# Editing a nanobody against a bacterial HIT family protein

The target, a bacterial HIT family protein: MKTFGNFDPRSIVAEDDLFTLIWDKYPVSPGHLLIVVKRPVARFQELTDNERSRLMHWMAWSTDHLYSTLQPKPDGINFGLNDGEAAGQTVGQLHFHMIPRYRGDAPDPRGGVRFVLPERARYW

The starting nanobody (VHH): EVQLQASGGGLVQAGGSLRLSCAASGSTFILPSVAWYRQSPGKERELVAKSKVEITTYADSVKGRFTISNDAAKNTVDLQMNSLKPEDTAVYYCNAGVVDYRGRGIDFYDVWGQGTQVTVSS

Computed backbone of the complex, before any changes:
């Protein structure tokens, strides 16, 4: 399984015994943050109950952190996980994306995560 | 690059208070760590207060009297100084670690502000 290896210490936002939070080195947007499981597991269903509960905690913490520290402040956030190769998982170690959004960063932001399949995303 | 501008210094009587501000400017950035240092004539620069990842550290000589905080409305990092003593007289400098998103990448560096003079008369 492909993993993240060692992180640049400067990219580490926070960590605990189950997860490391890092700034994505190739950010989609300013503040693009990854919540990375420390255990070498790939799929969401492989997470323990404790890991899933902690992931939710880190999602909430990251939301507050991004809104309180980014300058300028984001106007929204897309949350996502690429679970499986068909969903675009390239690094096998499970990692959750937090992608801050800024007014005007797309001409029409409607659909959001639906655009993982662009031909089918619009319902309007 | 992100730039820091310190302000709020001045002349104050012993026992008085001052609030220093460190304003950050730049395009898109995060300050994961911020600190205030001070330097008296003939002495080396010393750490006064540091805030990093919700952990705050103070020099022993200022504990209980100084408070470092963020002011999100002003985009500043402030140092509230109470119960000032003549030995607090110094030039105060702010310092920050920076995560900078100018362009399409990410950069990490430290930056210093210009000093602001604090003079405490007895």
């Amino acid at each position: 399984m492909k993993t993240f290896g060692n992180f640049d210490p400067r990219s580490i936002v926070a960590e605990d015994d189950l997860f490391t939070l890092i700034w994505d080195k190739y950010p989609v947007s300013p503040g693009h943050l990854l919540i990375v499981v420390k255990r070498p597991v790939a799929r969401f269903q492989e997470l323990t109950d404790n890991e899933r509960s902690r992931l939710m905690h880190w999602m909430a913490w990251s939301t507050d952190h991004l809104y309180s520290t980014l300058q300028p402040k984001p106007d929204g956030i897309n949350f996502g996980l690429n679970d499986g190769e068909a969903a675009g998982q390239t690094v096998g170690q499970l990692h959750f994306h937090m992608i801050p959004r800024y007014r005007g960063d797309a001409p029409d932001p409607r659909g959001g995560v639906r655009f993982v399949l662009p031909e089918r995303a619009r319902y309007w | 690059e992100v730039q820091l501008q310190a302000s709020g210094g001045g002349l104050v009587q012993a026992g008085g208070s001052l609030r220093l501000s460190c304003a950050a400017s730049g395009s898109t950035f995060i300050l994961p760590s911020v600190a205030w240092y001070r330097q008296s004539p003939g002495k080396e620069r010393e750490l006064v207060a540091k805030s990093k990842v919700e952990i705050t550290t103070y020099a022993d000589s200022v504990k209980g009297r100084f408070t470092i905080s963020n002011d999100a409305a002003k985009n500043t990092v402030d140092l509230q100084m109470n119960s000032l003593k003549p030995e607090d007289t110094a030039v105060y400098y702010c310092n920050a670690g920076v995560v900078d998103y100018r362009g399409r990448g990410i950069d990490f560096y430290d930056v210093w502000g210009q000093g602001t003079q604090v003079t405490v008369s007895s």

The site centres on the target's Trp23, on a strand. Around it lie helical Arg10 and Ser11, a loop running from Lys25 through Pro27 and Pro30 to Gly31, and the stretch from Thr69 to Pro72. The nanobody meets this surface with Thr28, Phe29 and Ile30 from CDR1, and Val99, Tyr101, Ile106 and Phe108 from CDR3. Numbering is sequential along each chain, not by an antibody scheme.

All structures and binding outcomes here are computed predictions, not measurements. Each mutant is compared with its parent, the best design up to that point.

## F108W

F108W, in CDR3, is expected to reduce affinity sharply. The parent's Phe108 rests against the target's Arg10, Ser11 and Trp23, whereas the tryptophan mutant cannot be placed reliably on the target. The double ring may be too bulky for this spot, and Phe108 stays.

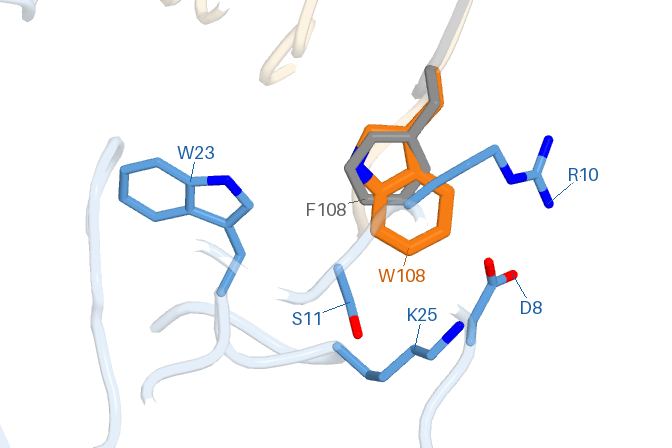
F108W beside target Arg10, Ser11 and Trp23, with the old side chain gray, the new one orange and the target's residues blue. Dashes in these pictures mark polar contacts in a single prediction; the discussion ignores those that don't recur across predictions.

## T28G

A large predicted loss of affinity follows from T28G in CDR1. Thr28 lies against target Pro30 and Pro72; with glycine, no convincing complex emerges. Removing the side chain probably gives up that packing and loosens the loop, so the edit is dropped.

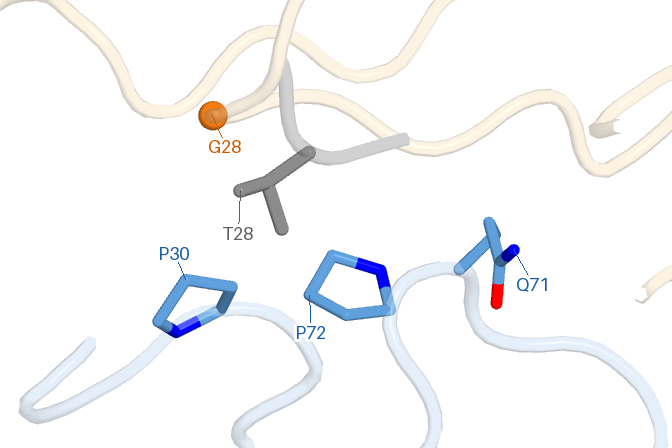
T28G with target Pro30, Gln71 and Pro72.

## Y101W

In CDR3, Y101W is expected to enhance affinity greatly. Tyr101 contacts the target's Pro27, Pro30 and Gly31 and hydrogen-bonds to the Gly31 backbone. Tryptophan loses that bond but keeps the packing and also reaches target Trp23 and Leu70. Covering more hydrophobic surface seems to outweigh the polar interaction.

Elsewhere, binder Thr28 picks up target Tyr102, while binder Ile106 lets go of target Lys25. This mutant becomes the parent.

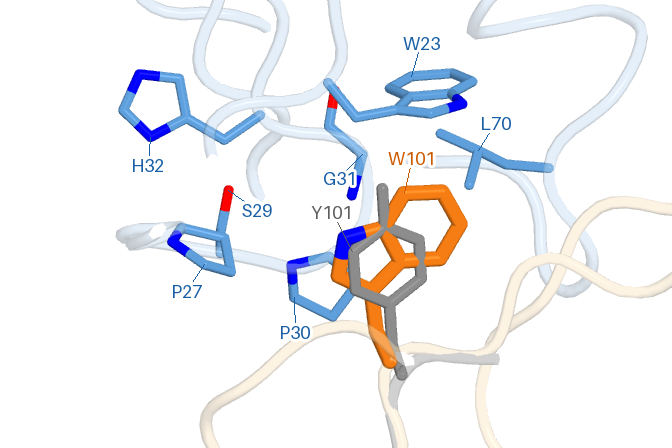
Y101W among target Trp23, Pro27, Pro30, Gly31 and Leu70.

## F29L

The CDR1 edit F29L is expected to reduce affinity severely. Phe29 lies along target Gln71, and their backbones share a hydrogen bond. Leucine could in principle make the same bond, yet the mutant has no dependable binding mode. Perhaps a flat ring supports this arrangement better than a branched chain. Phe29 is retained.

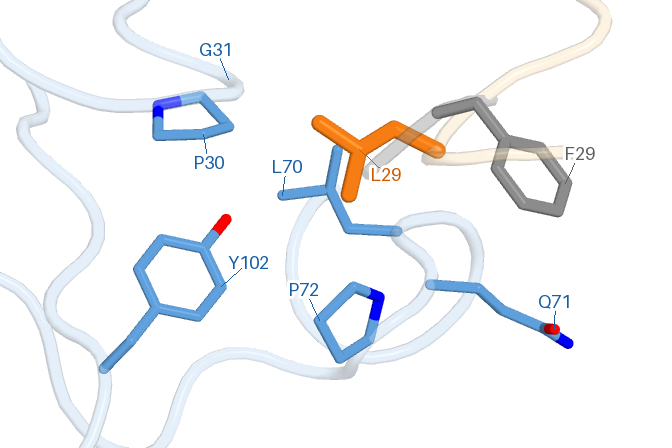
F29L near target Leu70, Gln71 and Pro72.

## G105M

With G105M in CDR3, predicted affinity falls steeply. Gly105 only grazes target Pro27, while methionine settles against target Tyr26. That added contact does not explain the loss; the loop may need glycine's small size or backbone freedom. The parent is unchanged.

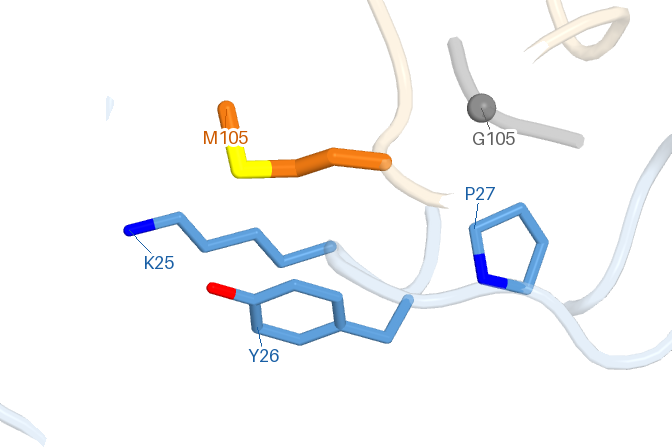
G105M beside target Lys25, Tyr26 and Pro27.

## T28F

T28F is expected to enhance affinity. Phenylalanine meets the same target residues as the parent's threonine: Pro30, Pro72 and Tyr102. Aromatic rings sit well against proline and tyrosine, so the gain plausibly comes from fuller coverage of this patch. Phe28 is carried forward alongside Trp101.

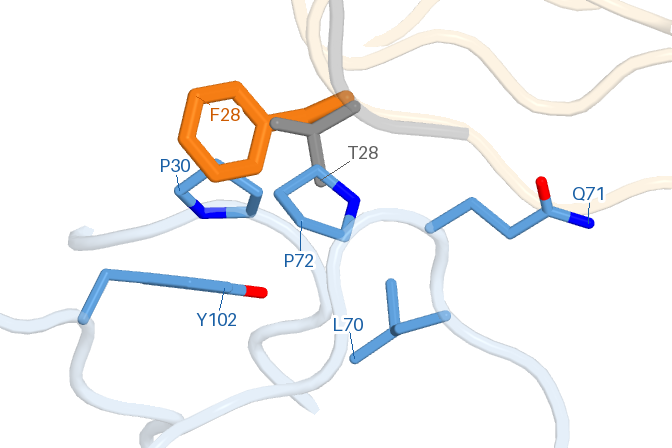
T28F with target Pro30, Pro72 and Tyr102.

## F29Y

Little change in affinity is expected from F29Y. Tyrosine preserves both the packing and the backbone hydrogen bond with target Gln71. Binder Phe28 gains its own backbone bond to that glutamine, while binder Val99 loses touch with target Trp23. Set beside the leucine mutant, this suggests that the ring matters and the hydroxyl adds little. The parent keeps Phe29.

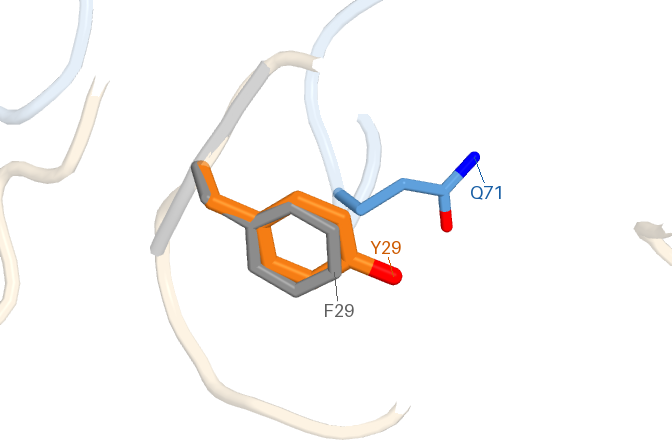
F29Y next to target Gln71.

## R104E

R104E reverses a charge in CDR3 and is expected to leave affinity about the same. Arginine and glutamate alike make only glancing contact with target Pro27, so the charge here probably matters little to the interface. The edit is not kept.

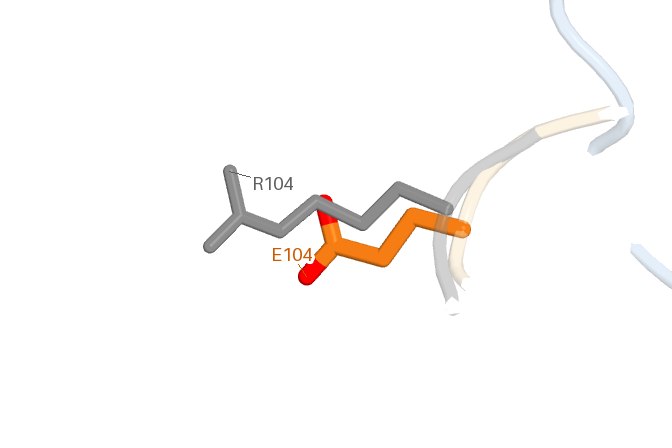
R104E, with no target residue close enough to be drawn.

## F108Y

Predicted affinity holds roughly steady with F108Y. Like phenylalanine, tyrosine sits against the target's Arg10, Ser11 and Trp23. There appears to be room for a hydroxyl at the ring's tip, though tryptophan's wider frame fares badly. With no clear gain, Phe108 remains.

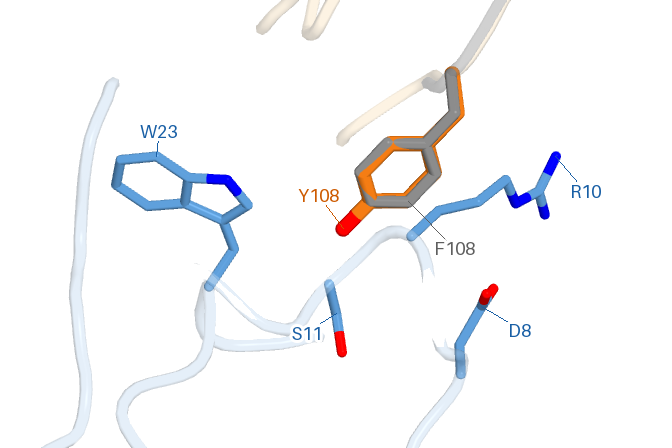
F108Y beside target Arg10, Ser11 and Trp23.

## G105L

G105L is expected to reduce affinity substantially. Glycine's faint contact with target Pro27 gives way to equally faint ones with target Lys25 and Tyr26, and the nanobody shifts on the site. As with methionine, a bulky side chain seems to disturb this part of CDR3, and glycine stays.

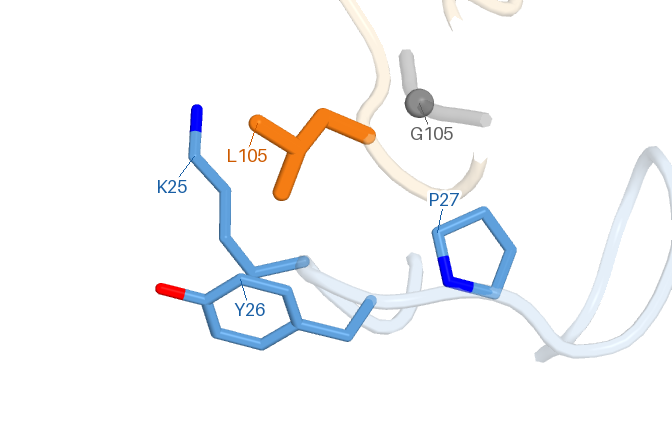
G105L near target Lys25, Tyr26 and Pro27.

## W101Y

The reversion W101Y, now made with Phe28 present, is expected to reduce affinity. Tyrosine recovers its hydrogen bond to the target's Gly31 backbone, and binder Ile106 regains target Lys25. However, position 101 no longer reaches target Trp23 or Leu70, apparently the more valuable partners. Trp101 is retained.

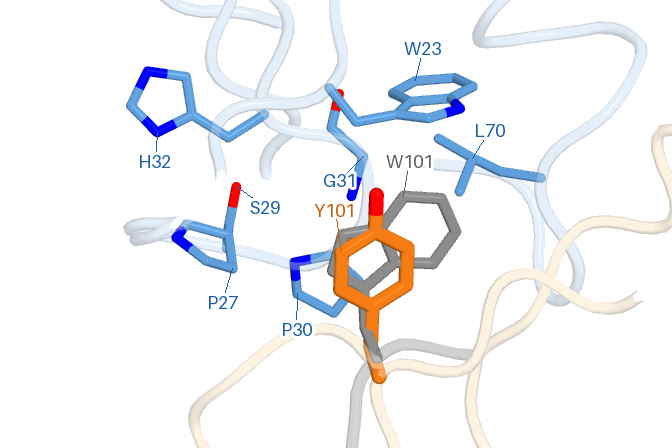
W101Y among target Trp23, Pro27, Pro30, Gly31 and Leu70.

## W101Q

A drastic reduction in affinity is expected for W101Q. Where tryptophan spans the target from Trp23 and Leu70 to Pro27, Pro30 and Gly31, glutamine yields no trustworthy model of the complex. A flexible, polar side chain is presumably a poor match for this largely nonpolar surface. The parent stands.

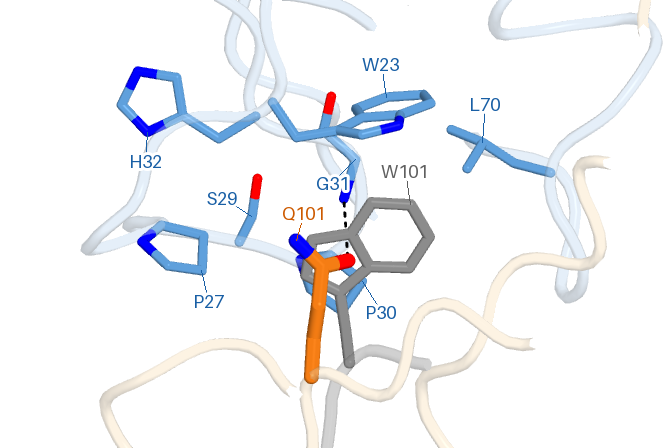
W101Q with target Trp23, Pro27, Pro30, Gly31 and Leu70.

## W101F

W101F lowers the predicted affinity. Phenylalanine holds on to target Trp23, Pro30, Gly31 and Leu70 but misses Pro27, while binder Ile106 again meets target Lys25. Tyrosine and phenylalanine each cover only part of tryptophan's footprint, which likely explains why both fall short. Trp101 stays.

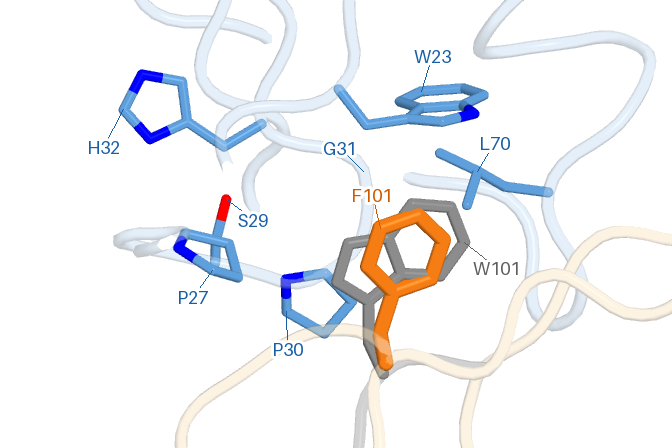
W101F amid target Trp23, Pro27, Pro30, Gly31 and Leu70.

## I30Y

In CDR1, I30Y is expected to make little difference to affinity. Ile30 contacts target Trp23, Thr69 and Leu70; tyrosine keeps the first two and trades Leu70 for target His65. Binder Phe108 also loses its contact with target Trp23. The gains and losses may simply cancel, and Ile30 is kept.

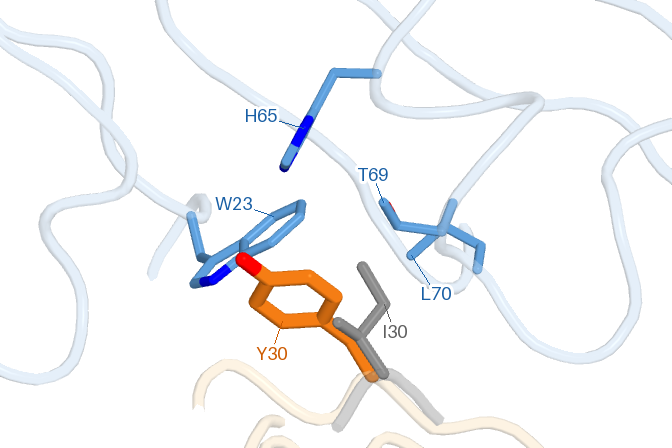
I30Y with target Trp23, His65, Thr69 and Leu70.

## F28E

Affinity is expected to drop sharply with F28E. Glutamate still reaches the target's Pro30 and Pro72 but loses Tyr102. Placing a carboxylate against proline rings probably costs it hydration with no compensating charge, and the edit is discarded.

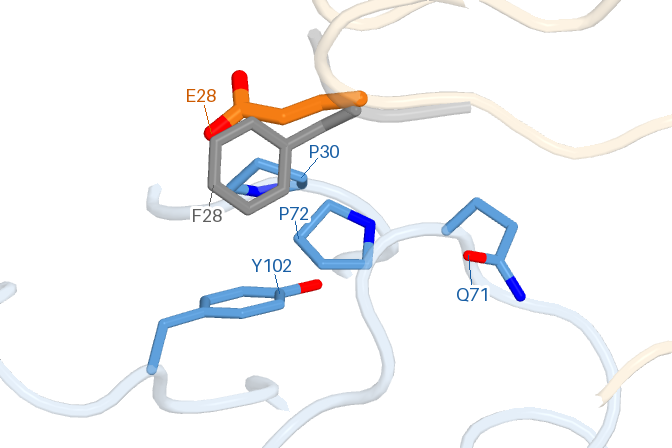
F28E beside target Pro30, Pro72 and Tyr102.

## F108T

F108T is expected to reduce affinity. Threonine stays against target Arg10 and adds a hydrogen bond to it, but gives up target Ser11 and Trp23. As at position 101, a hydrogen bond seems not to repay lost aromatic packing. Phe108 is retained.

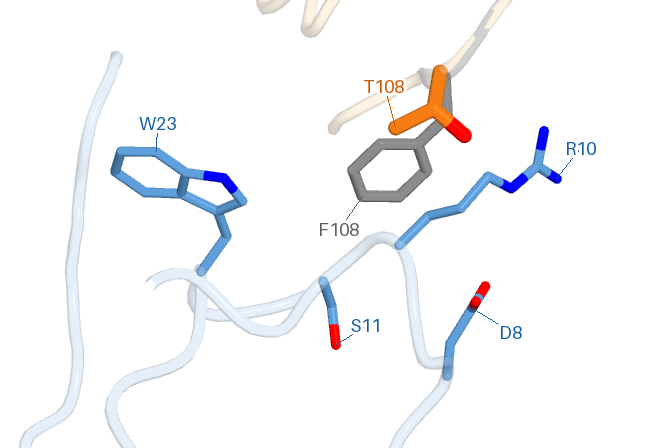
F108T near target Arg10, Ser11 and Trp23.

## The design with T28F and Y101W

The best design overall carries T28F and Y101W: EVQLQASGGGLVQAGGSLRLSCAASGSFFILPSVAWYRQSPGKERELVAKSKVEITTYADSVKGRFTISNDAAKNTVDLQMNSLKPEDTAVYYCNAGVVDWRGRGIDFYDVWGQGTQVTVSS

Its predicted affinity is far higher than that of the starting nanobody, and its interface is modelled with moderate confidence.

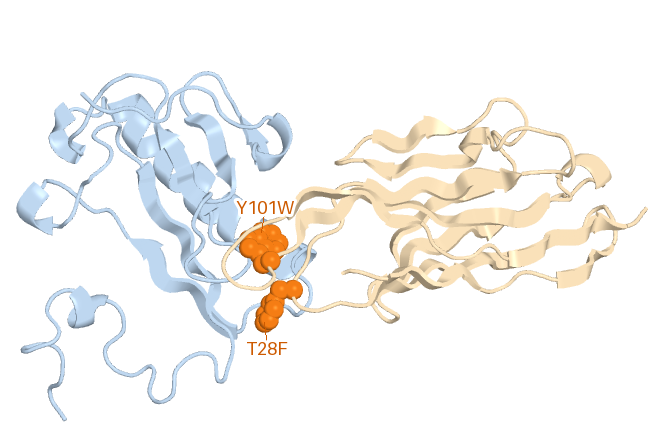
The whole final complex, with the target pale blue, the binder pale orange and the side chains changed by T28F and Y101W as orange spheres.

## What this target wants from a binder

The predictions favor broad aromatic coverage of the target's Trp23 and the prolines of the site. At binder position 101, tryptophan does best of the residues tried, linking target Trp23 and Leu70 with Pro27, Pro30 and Gly31. At position 28, phenylalanine suits the target's Pro30, Pro72 and Tyr102.

Binder positions 29 and 108 favor a single aromatic ring, either phenylalanine or tyrosine, the former position facing target Gln71 and the latter target Arg10, Ser11 and Trp23. The binder's Ile30, Val99 and Ile106 complete the hydrophobic rim around that tryptophan; position 30 also accepts tyrosine, and the other two are untested. Peripheral position 104 tolerates either charge.

The predictions argue against bulky replacements for the binder's Gly105, glycine or glutamate at 28, leucine at 29, glutamine at 101 and tryptophan at 108. At both 101 and 108, they also disfavor giving up ring coverage for a hydrogen bond.